The target, a VRR-NUC domain-containing protein from Deinococcus, presents a site of mixed chemistry. Aliphatic and aromatic side chains spread across its strands, helices and loops, interspersed with arginines, glutamines and backbone polar groups. A binder has to cover the nonpolar surface without stranding those groups away from water or a partner.

Target sequence: MDLTEAETEAQISDILIRHGWYPVKTDAALVIRGRGRVPRSHIPQGFPDMTYLLALSGTPLCLAALVETKTVTGKLSDAQTAKHAELRDLYGIRTHVLREPAQALALVGEGRRVVGLLRDRQQGRGP

Starting minibinder, 75 residues: MSNLSLRLRSKASGLDFNLRLIFVIDGFAFFYLKDEDKKSFTLVFPLDSPSDYLDEEEVEEIKEALSEFFIIEEE

Backbone model:
Amino acid sequence: MDLTEAETEAQISDILIRHGWYPVKTDAALVIRGRGRVPRSHIPQGFPDMTYLLALSGTPLCLAALVETKTVTGKLSDAQTAKHAELRDLYGIRTHVLREPAQALALVGEGRRVVGLLRDRQQGRGP
Amino acid sequence: MSNLSLRLRSKASGLDFNLRLIFVIDGFAFFYLKDEDKKSFTLVFPLDSPSDYLDEEEVEEIKEALSEFFIIEEE
Repeated sequence: MDLTEAETEAQISDILIRHGWYPVKTDAALVIRGRGRVPRSHIPQGFPDMTYLLALSGTPLCLAALVETKTVTGKLSDAQTAKHAELRDLYGIRTHVLREPAQALALVGEGRRVVGLLRDRQQGRGP
Repeated sequence: MSNLSLRLRSKASGLDFNLRLIFVIDGFAFFYLKDEDKKSFTLVFPLDSPSDYLDEEEVEEIKEALSEFFIIEEE
């Protein structure tokens, strides 16, 4: 049977963790506080559910990948659609909608390329 | 608290980048980093406490971390 959204997210996280990324839950979903559920007051509506961080060695500074996980047939909500567009159009922040765990490998590859770009000059980049 | 925007030059590549604070969410400061001709990247600096703003001490910590990879050309 097809994976649930939660199962897909867990497998994406597992792949990324094995490649050095740290998962942070950044959704605006309700959390339990005391006896009830309250929204996470500091996360904007529609913000991608997960932010995966790849540390740039020796500092707290990280490369980030903002990921929304959906099932094969799942759709972004109106709030998600609007926020992803805002992130892209106003701020230039790329978001990723992943529907299959293997798609996490593309993020692994992109992360390696970006880290290389930041460090590559000292490794003697040739013609 | 502050609108942080920096011009940076990569120590590794000599490429120029523009870095700008986008927002602070739950103790994570989000920046975009854009080279002149190429794609933007998202950088994050985790703060010591969950907050939605940067104070001046945190700005200096971020600049220190950036200086590991970049020459900071503040304007």

All structures and outcomes described here are computed, and none comes from an experiment.

At the start, binder strand 4 pairs with the target backbone at Cys62 and Ala64. Strands 2 and 3 cover the region around target Phe47, while helix 1 lies beside target Thr59. Each variant is compared with the parent sequence, meaning the best design up to that point.

## Variant 1: L43Y and F70M

L43Y with F70M is predicted to be severely damaging. In the parent, Leu43 on strand 4 meets target Leu61 and Leu63, and Phe70 on strand 5 meets target Leu118. The variant cannot be placed reliably, so its contacts are unknown. A bulky phenol may fit poorly among leucines, but either change could be responsible.

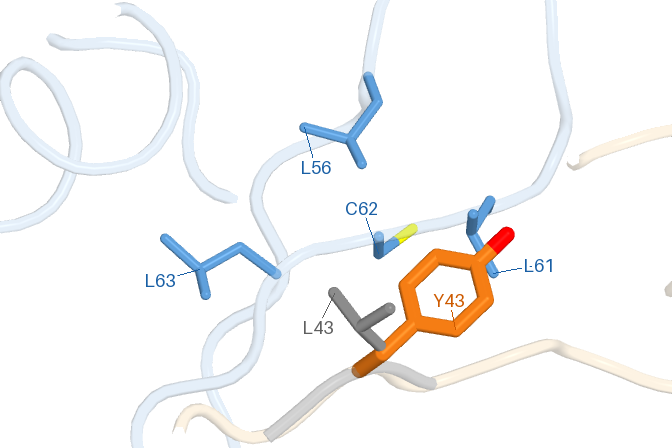
L43Y overlaid on the parent pose, with the old side chain gray, the new one orange, and target Leu56, Leu61, Cys62 and Leu63 blue. Throughout, dashed lines are the polar contacts of just the one model drawn; the text goes by what most predictions agree on, which may be fewer bonds.

## Variant 2: I25Q and S40T

With I25Q and S40T, predicted binding is much weaker. Binder Ile25 on strand 2 originally rests against target Ile43, Pro44 and Phe47, while Ser40 on strand 4 hydrogen-bonds to the backbone of target Gly92. No dependable pose emerges. Putting a polar amide on that hydrophobic patch is a plausible cost, though it is not tested alone.

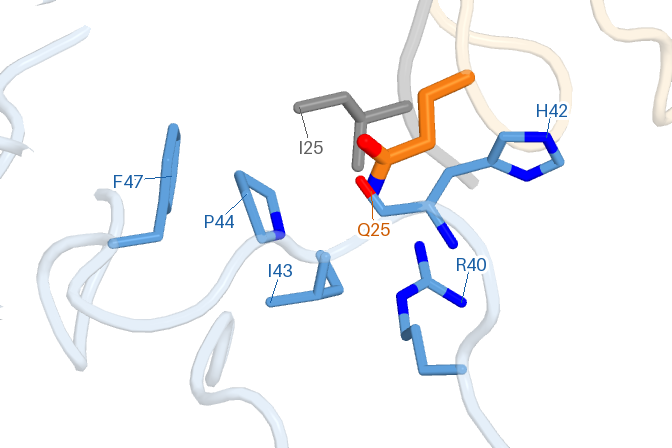
I25Q beside target Ile43, Pro44 and Phe47.

## Variant 3: Y32K and F45Y

The pairing of Y32K and F45Y outperforms the parent in silico, and both changes are carried forward. On strand 3, Tyr32 only grazes target Tyr91, whereas Lys32 lies against target Gly92. On strand 4, Tyr45 preserves the ring's contacts with target Pro60 and Leu61. Binder Phe23 also gains target Tyr91 and Ile93, and binder Phe30 gains target Leu66, so broader nonpolar burial may explain the joint benefit.

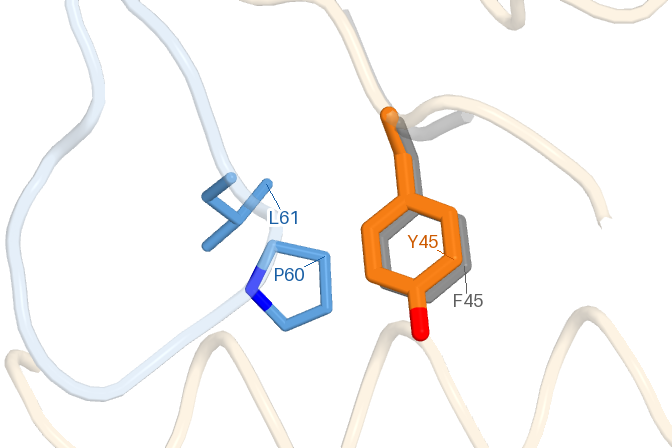
F45Y beside target Pro60 and Leu61.

## Variant 4: F17N and L43W

The modelled interaction gets weaker with F17N and L43W. On strand 2, Asn17 gives up the phenylalanine's contact with target Leu118. Binder Trp43 reaches target Leu56, Leu61 and Cys62 in addition to Leu63, but the binder shifts and its Thr42 and Pro46 lose packing. The larger ring may win its contacts at its neighbours' expense.

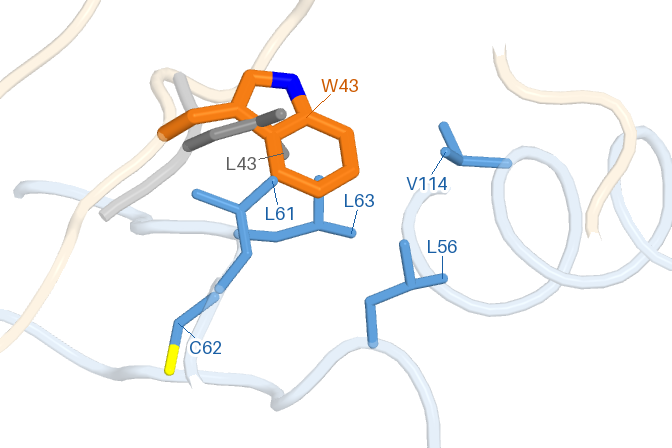
L43W among target Leu56, Leu61, Cys62 and Leu63.

## Variant 5: L66A and F70Y

Together, L66A and F70Y are predicted to be strongly deleterious. Shortening Leu66 on binder helix 1 removes its contact with target Leu61, and position 70 exchanges packing against target Leu118 for a hydrogen bond to Gln122. The shifted pose adds further hydrogen bonds, which apparently fail to repay the lost hydrophobic contact.

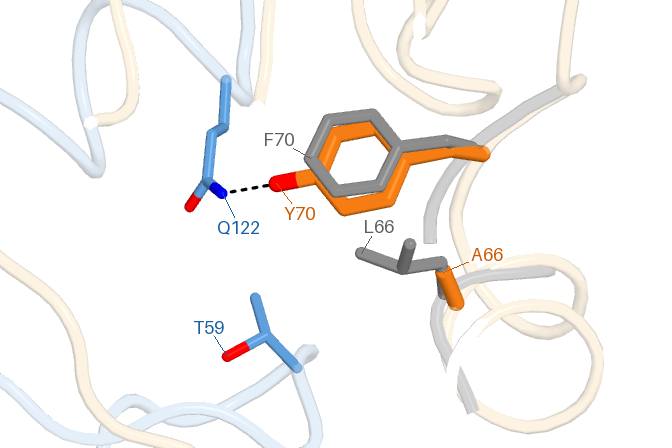
F70Y and L66A near target Thr59 and Gln122, with the old binder overlaid on the new pose.

## Variant 6: I22L and S40E

Predicted binding is stronger with I22L and S40E, and this variant becomes the parent sequence. Leu22 on strand 2 keeps the isoleucine's partners, target Tyr91 and Ile93. Binder Glu40 has no lasting contact, where serine skims target Gly92.

The pose shifts, losing the backbone bond from binder Thr42 to target Ala64 but letting binder Ser10 and Ser13 hydrogen-bond to target Gln122 and Arg121, respectively. These serine bonds may contribute, although the local contacts do not show which change matters.

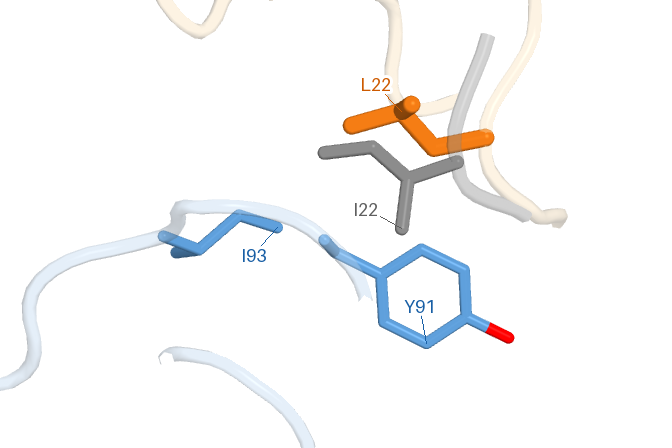
I22L against target Tyr91 and Ile93.

## Variant 7: D26G and T42I

The variant carrying D26G and T42I underperforms by a wide margin in silico. Binder Asp26 leans on target Ile43 from the loop between strands 2 and 3, and glycine leaves only glancing contact. On strand 4, Ile42 retains target Ile93 and restores the backbone bond to target Ala64, but the binder moves and the serine bonds break. Glycine may make the loop too flexible.

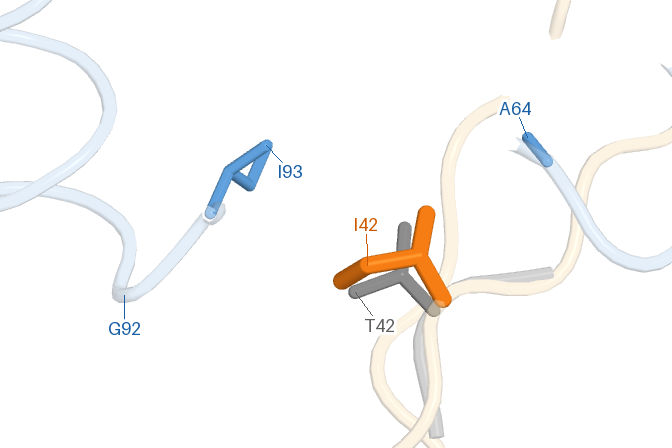
T42I near target Ala64, Gly92 and Ile93.

## Variant 8: F30Y and A65G

F30Y plus A65G is predicted to be deleterious. Phe30 on strand 3 sits against target Leu66, which tyrosine merely brushes, and Gly65 on helix 1 loosens the alanine's contact with target Pro60. The salt bridge from binder Asp37 to target Arg121 also goes. A hydroxyl in largely nonpolar surroundings and a less stable helix are both possible causes.

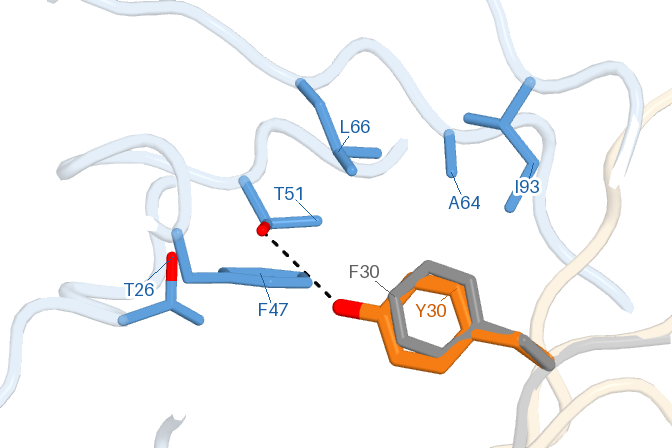
F30Y among target Thr26, Phe47, Thr51 and Leu66.

## Variant 9: T42I and A65G

Combining T42I and A65G is predicted to be neutral, so the parent stays. Binder Ile42 meets target Ile93 as threonine does, and Gly65 again makes little contact with target Pro60. Tolerance of this pair suggests that D26G and F30Y are the main liabilities in variants 7 and 8, provided the effects roughly add.

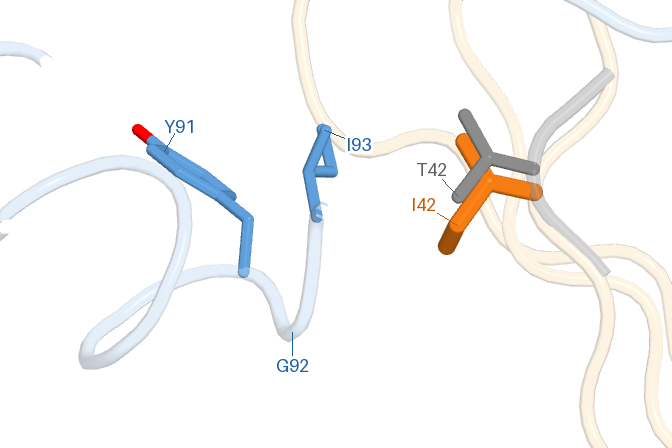
T42I beside target Tyr91, Gly92 and Ile93.

## Variant 10: F41N and T42I

With F41N and T42I, the modelled interaction gets far weaker. Phe41 on strand 4 covers Val114 and Leu118 of a target helix, while the smaller, polar Asn41 touches target Leu63 and Val114. Binder Ile42 gains target Ala64, but the shifted pose lacks the serine bonds. Since T42I is tolerated in variant 9, removal of the aromatic ring is the likelier cause.

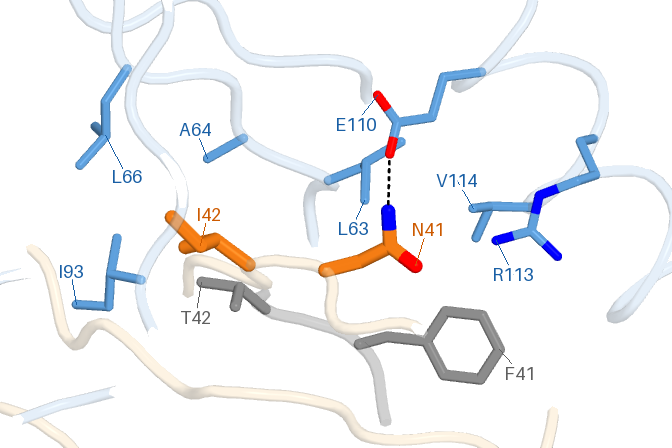
T42I and F41N near target Leu63, Ala64, Ile93 and Val114.

## Variant 11: F17S and I25F

F17S and I25F, both on strand 2, are predicted to be highly damaging together. Binder Ser17 loses the ring's contact with target Arg121, and Phe25 holds none of the isoleucine's partners, target Ile43, Pro44 and Phe47, as the binder repositions. That patch may select for shape as well as hydrophobicity, although F17S could share the blame.

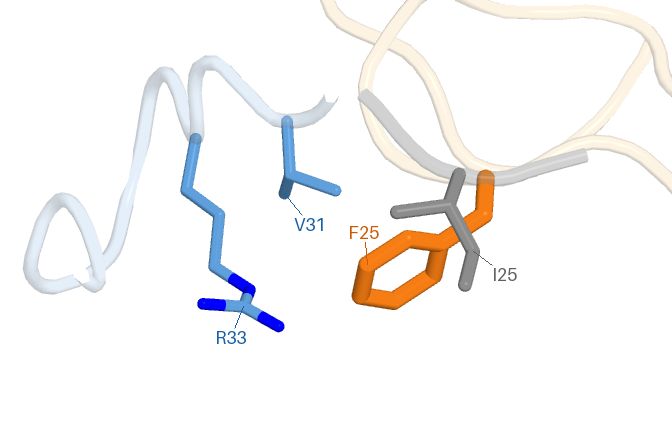
I25F near target Val31 and Arg33, with the old binder overlaid on the new pose.

## Variant 12: D26G and Y45F

D26G with the reversion Y45F leaves predicted binding much weaker. Binder Phe45 keeps target Pro60 and Leu61, but Gly26 hardly engages target Ile43, the pose moves and the serine bonds disappear. A second large loss involving D26G strengthens the inference that this loop copes poorly with glycine.

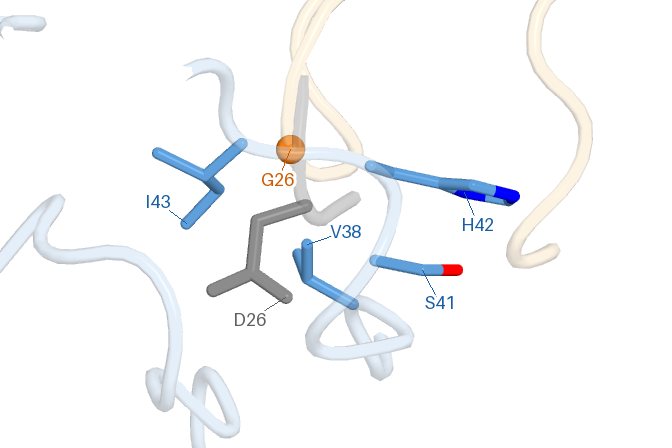
D26G beside target Val38, Ser41, His42 and Ile43.

## Variant 13: L21F and E64K

The changes L21F and E64K are predicted to be tolerated, with no gain, and are not kept. Neither position 21 on strand 2 nor position 64 on helix 1 steadily touches the target, before or after. The pose shifts, and binder Ser10 and Ser13 switch to the backbones of target Leu118 and Leu117, which suggests that their partners are exchangeable.

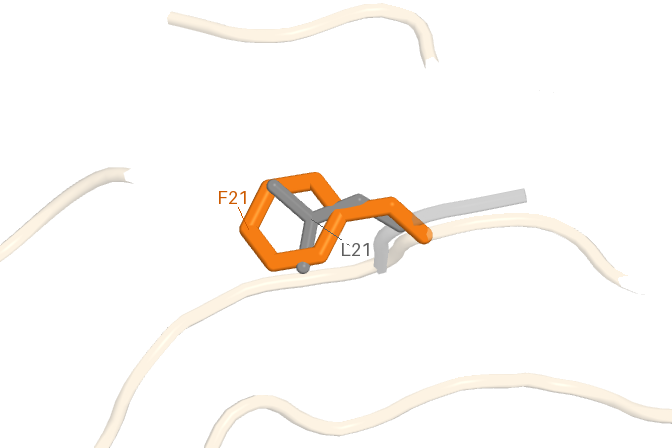
L21F, with no target residue close enough to be drawn.

## Variant 14: E36R and L43G

E36R with L43G underperforms the parent in silico. Binder Leu43 nestles among target Leu56, Leu61, Cys62 and Leu63, while glycine retains only a trace of contact with Cys62, probably leaving a hydrophobic gap. In a binder loop, Arg36 loses the glutamate's faint contact with target Arg121, and charge repulsion may add to the cost.

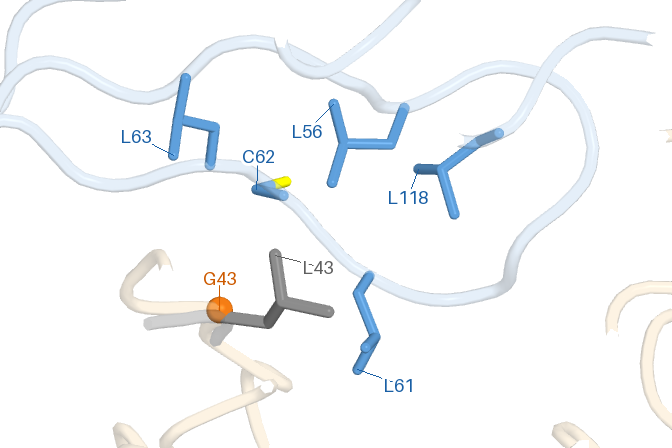
L43G among target Leu56, Leu61, Cys62 and Leu63.

## Variant 15: L15M and K32N

Predicted binding is essentially unchanged by L15M and K32N, and the parent is retained. On strand 2, Met15 drops the leucine's contact with target Arg121. Binder Lys32 hydrogen-bonds to the backbones of target Tyr91 and Gly92, and the shorter asparagine keeps the Tyr91 bond. New packing in the shifted pose, including binder Phe30 against target Phe47, may compensate.

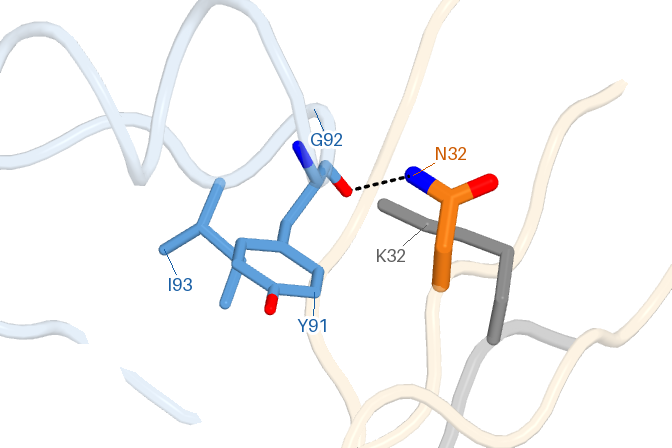
K32N beside target Tyr91, Gly92 and Ile93.

## Variant 16: L22F and I25M

The modelled interaction weakens sharply with L22F and I25M. Binder Phe22 still meets target Tyr91 and Ile93. Binder Met25 keeps target Ile43 and reaches Thr26, but abandons Pro44 and Phe47 as the pose changes. A flexible, unbranched chain may fill this patch less well than isoleucine, though extra bulk at position 22 could also displace the strand.

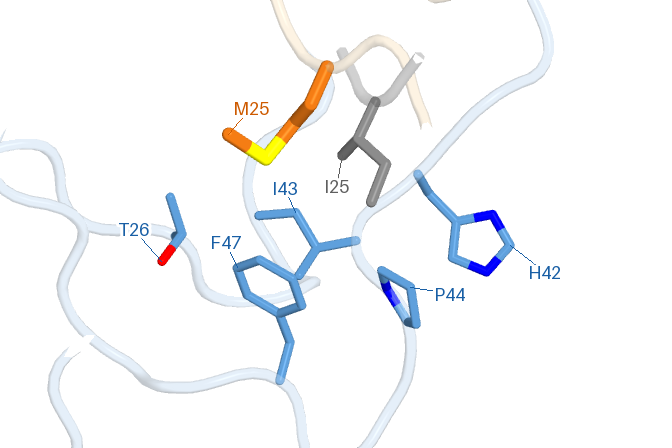
I25M near target Thr26, Ile43, Pro44 and Phe47.

## Variant 17: P50V and L66I

P50V alongside L66I is predicted to be severely deleterious. Pro50, in a binder loop, lightly touches target Arg40 and Ser41, and valine has no stable partner. On helix 1, Ile66 trades the leucine's packing against target Pro60 for marginal contact with Leu61. These small differences and the lost serine bonds do not readily explain so large a drop. Reduced loop rigidity or isoleucine's lower helix propensity might contribute.

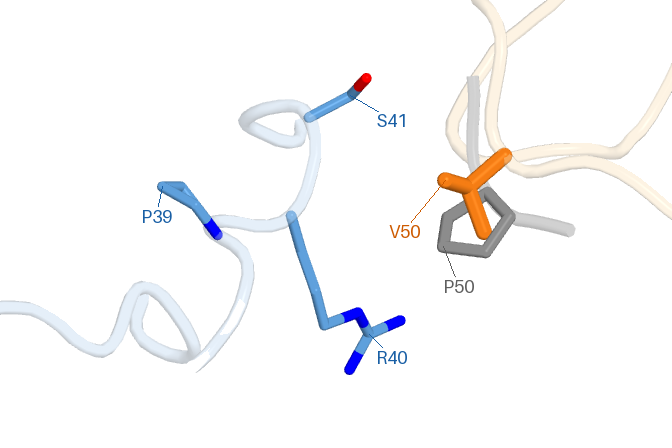
P50V near target Pro39, Arg40 and Ser41.

## Variant 18: K32N and D35E

With K32N and D35E, both on strand 3, the design roughly matches the parent in silico and does not replace it. Binder Asn32 lacks the lysine's hydrogen bonds to target Tyr91 and Gly92, and Glu35 lacks the aspartate's salt bridge to target Arg121. The serine bonds also go as the pose shifts. These polar contacts appear replaceable, perhaps offset by renewed pairing of binder Thr42 with target Ala64.

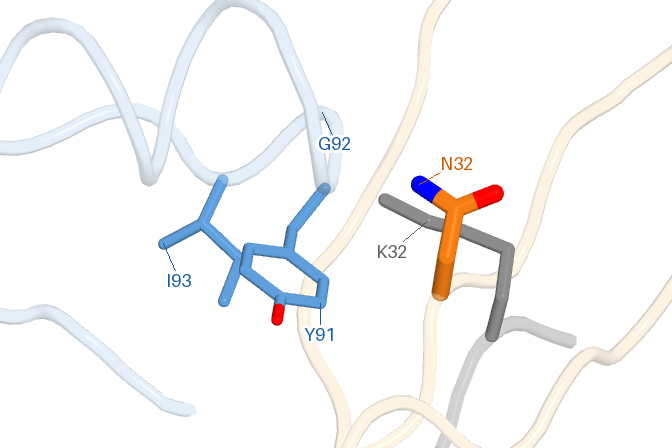
K32N near target Tyr91, Gly92 and Ile93.

## What the target asks of a binder

The best design overall is variant 6, which carries I22L, Y32K, S40E and F45Y. It outperforms the starting design in silico, and its interface is predicted with confidence.

Final sequence: MSNLSLRLRSKASGLDFNLRLLFVIDGFAFFKLKDEDKKEFTLVYPLDSPSDYLDEEEVEEIKEALSEFFIIEEE

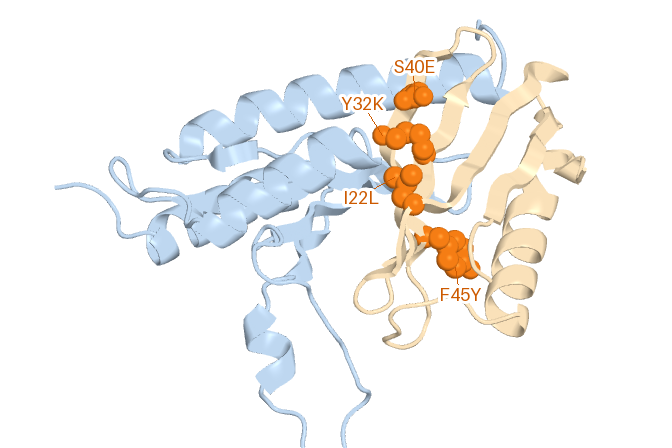
The final complex, with the target pale blue, the binder pale orange and side chains that differ from the start as orange spheres.

The predictions favor a hydrophobic sheet, paired through the backbone of binder Val44 with target Cys62. On that strand, they favor an aromatic ring at 41 for target Val114 and Leu118, a medium aliphatic leucine at 43 for the target's leucine cluster, and a ring at 45 over target Pro60 and Leu61. On the neighbouring strands, the preferred set is isoleucine at 25 for target Ile43, Pro44 and Phe47, leucine at 22 and phenylalanine at 23 for target Tyr91 and Ile93, and phenylalanine at 30 for target Leu66. Because changes come in pairs, these preferences are inferences, and those for binder Phe23 and Val44 rest on contacts alone.

The polar rim looks more adaptable. Asparagine is tolerated at binder position 32, and the serine bonds vanish in neutral variants as well as damaging ones, so their loss alone does not explain a weaker prediction.

The predictions disfavor glycine at binder position 26, added polarity at 30 or 41, and every replacement tried for Ile25 or Leu43, whatever its size. Binder Phe17, Pro50, Leu66 and Phe70 are also best retained, since each variant that alters them underperforms in silico, even when it adds contacts elsewhere.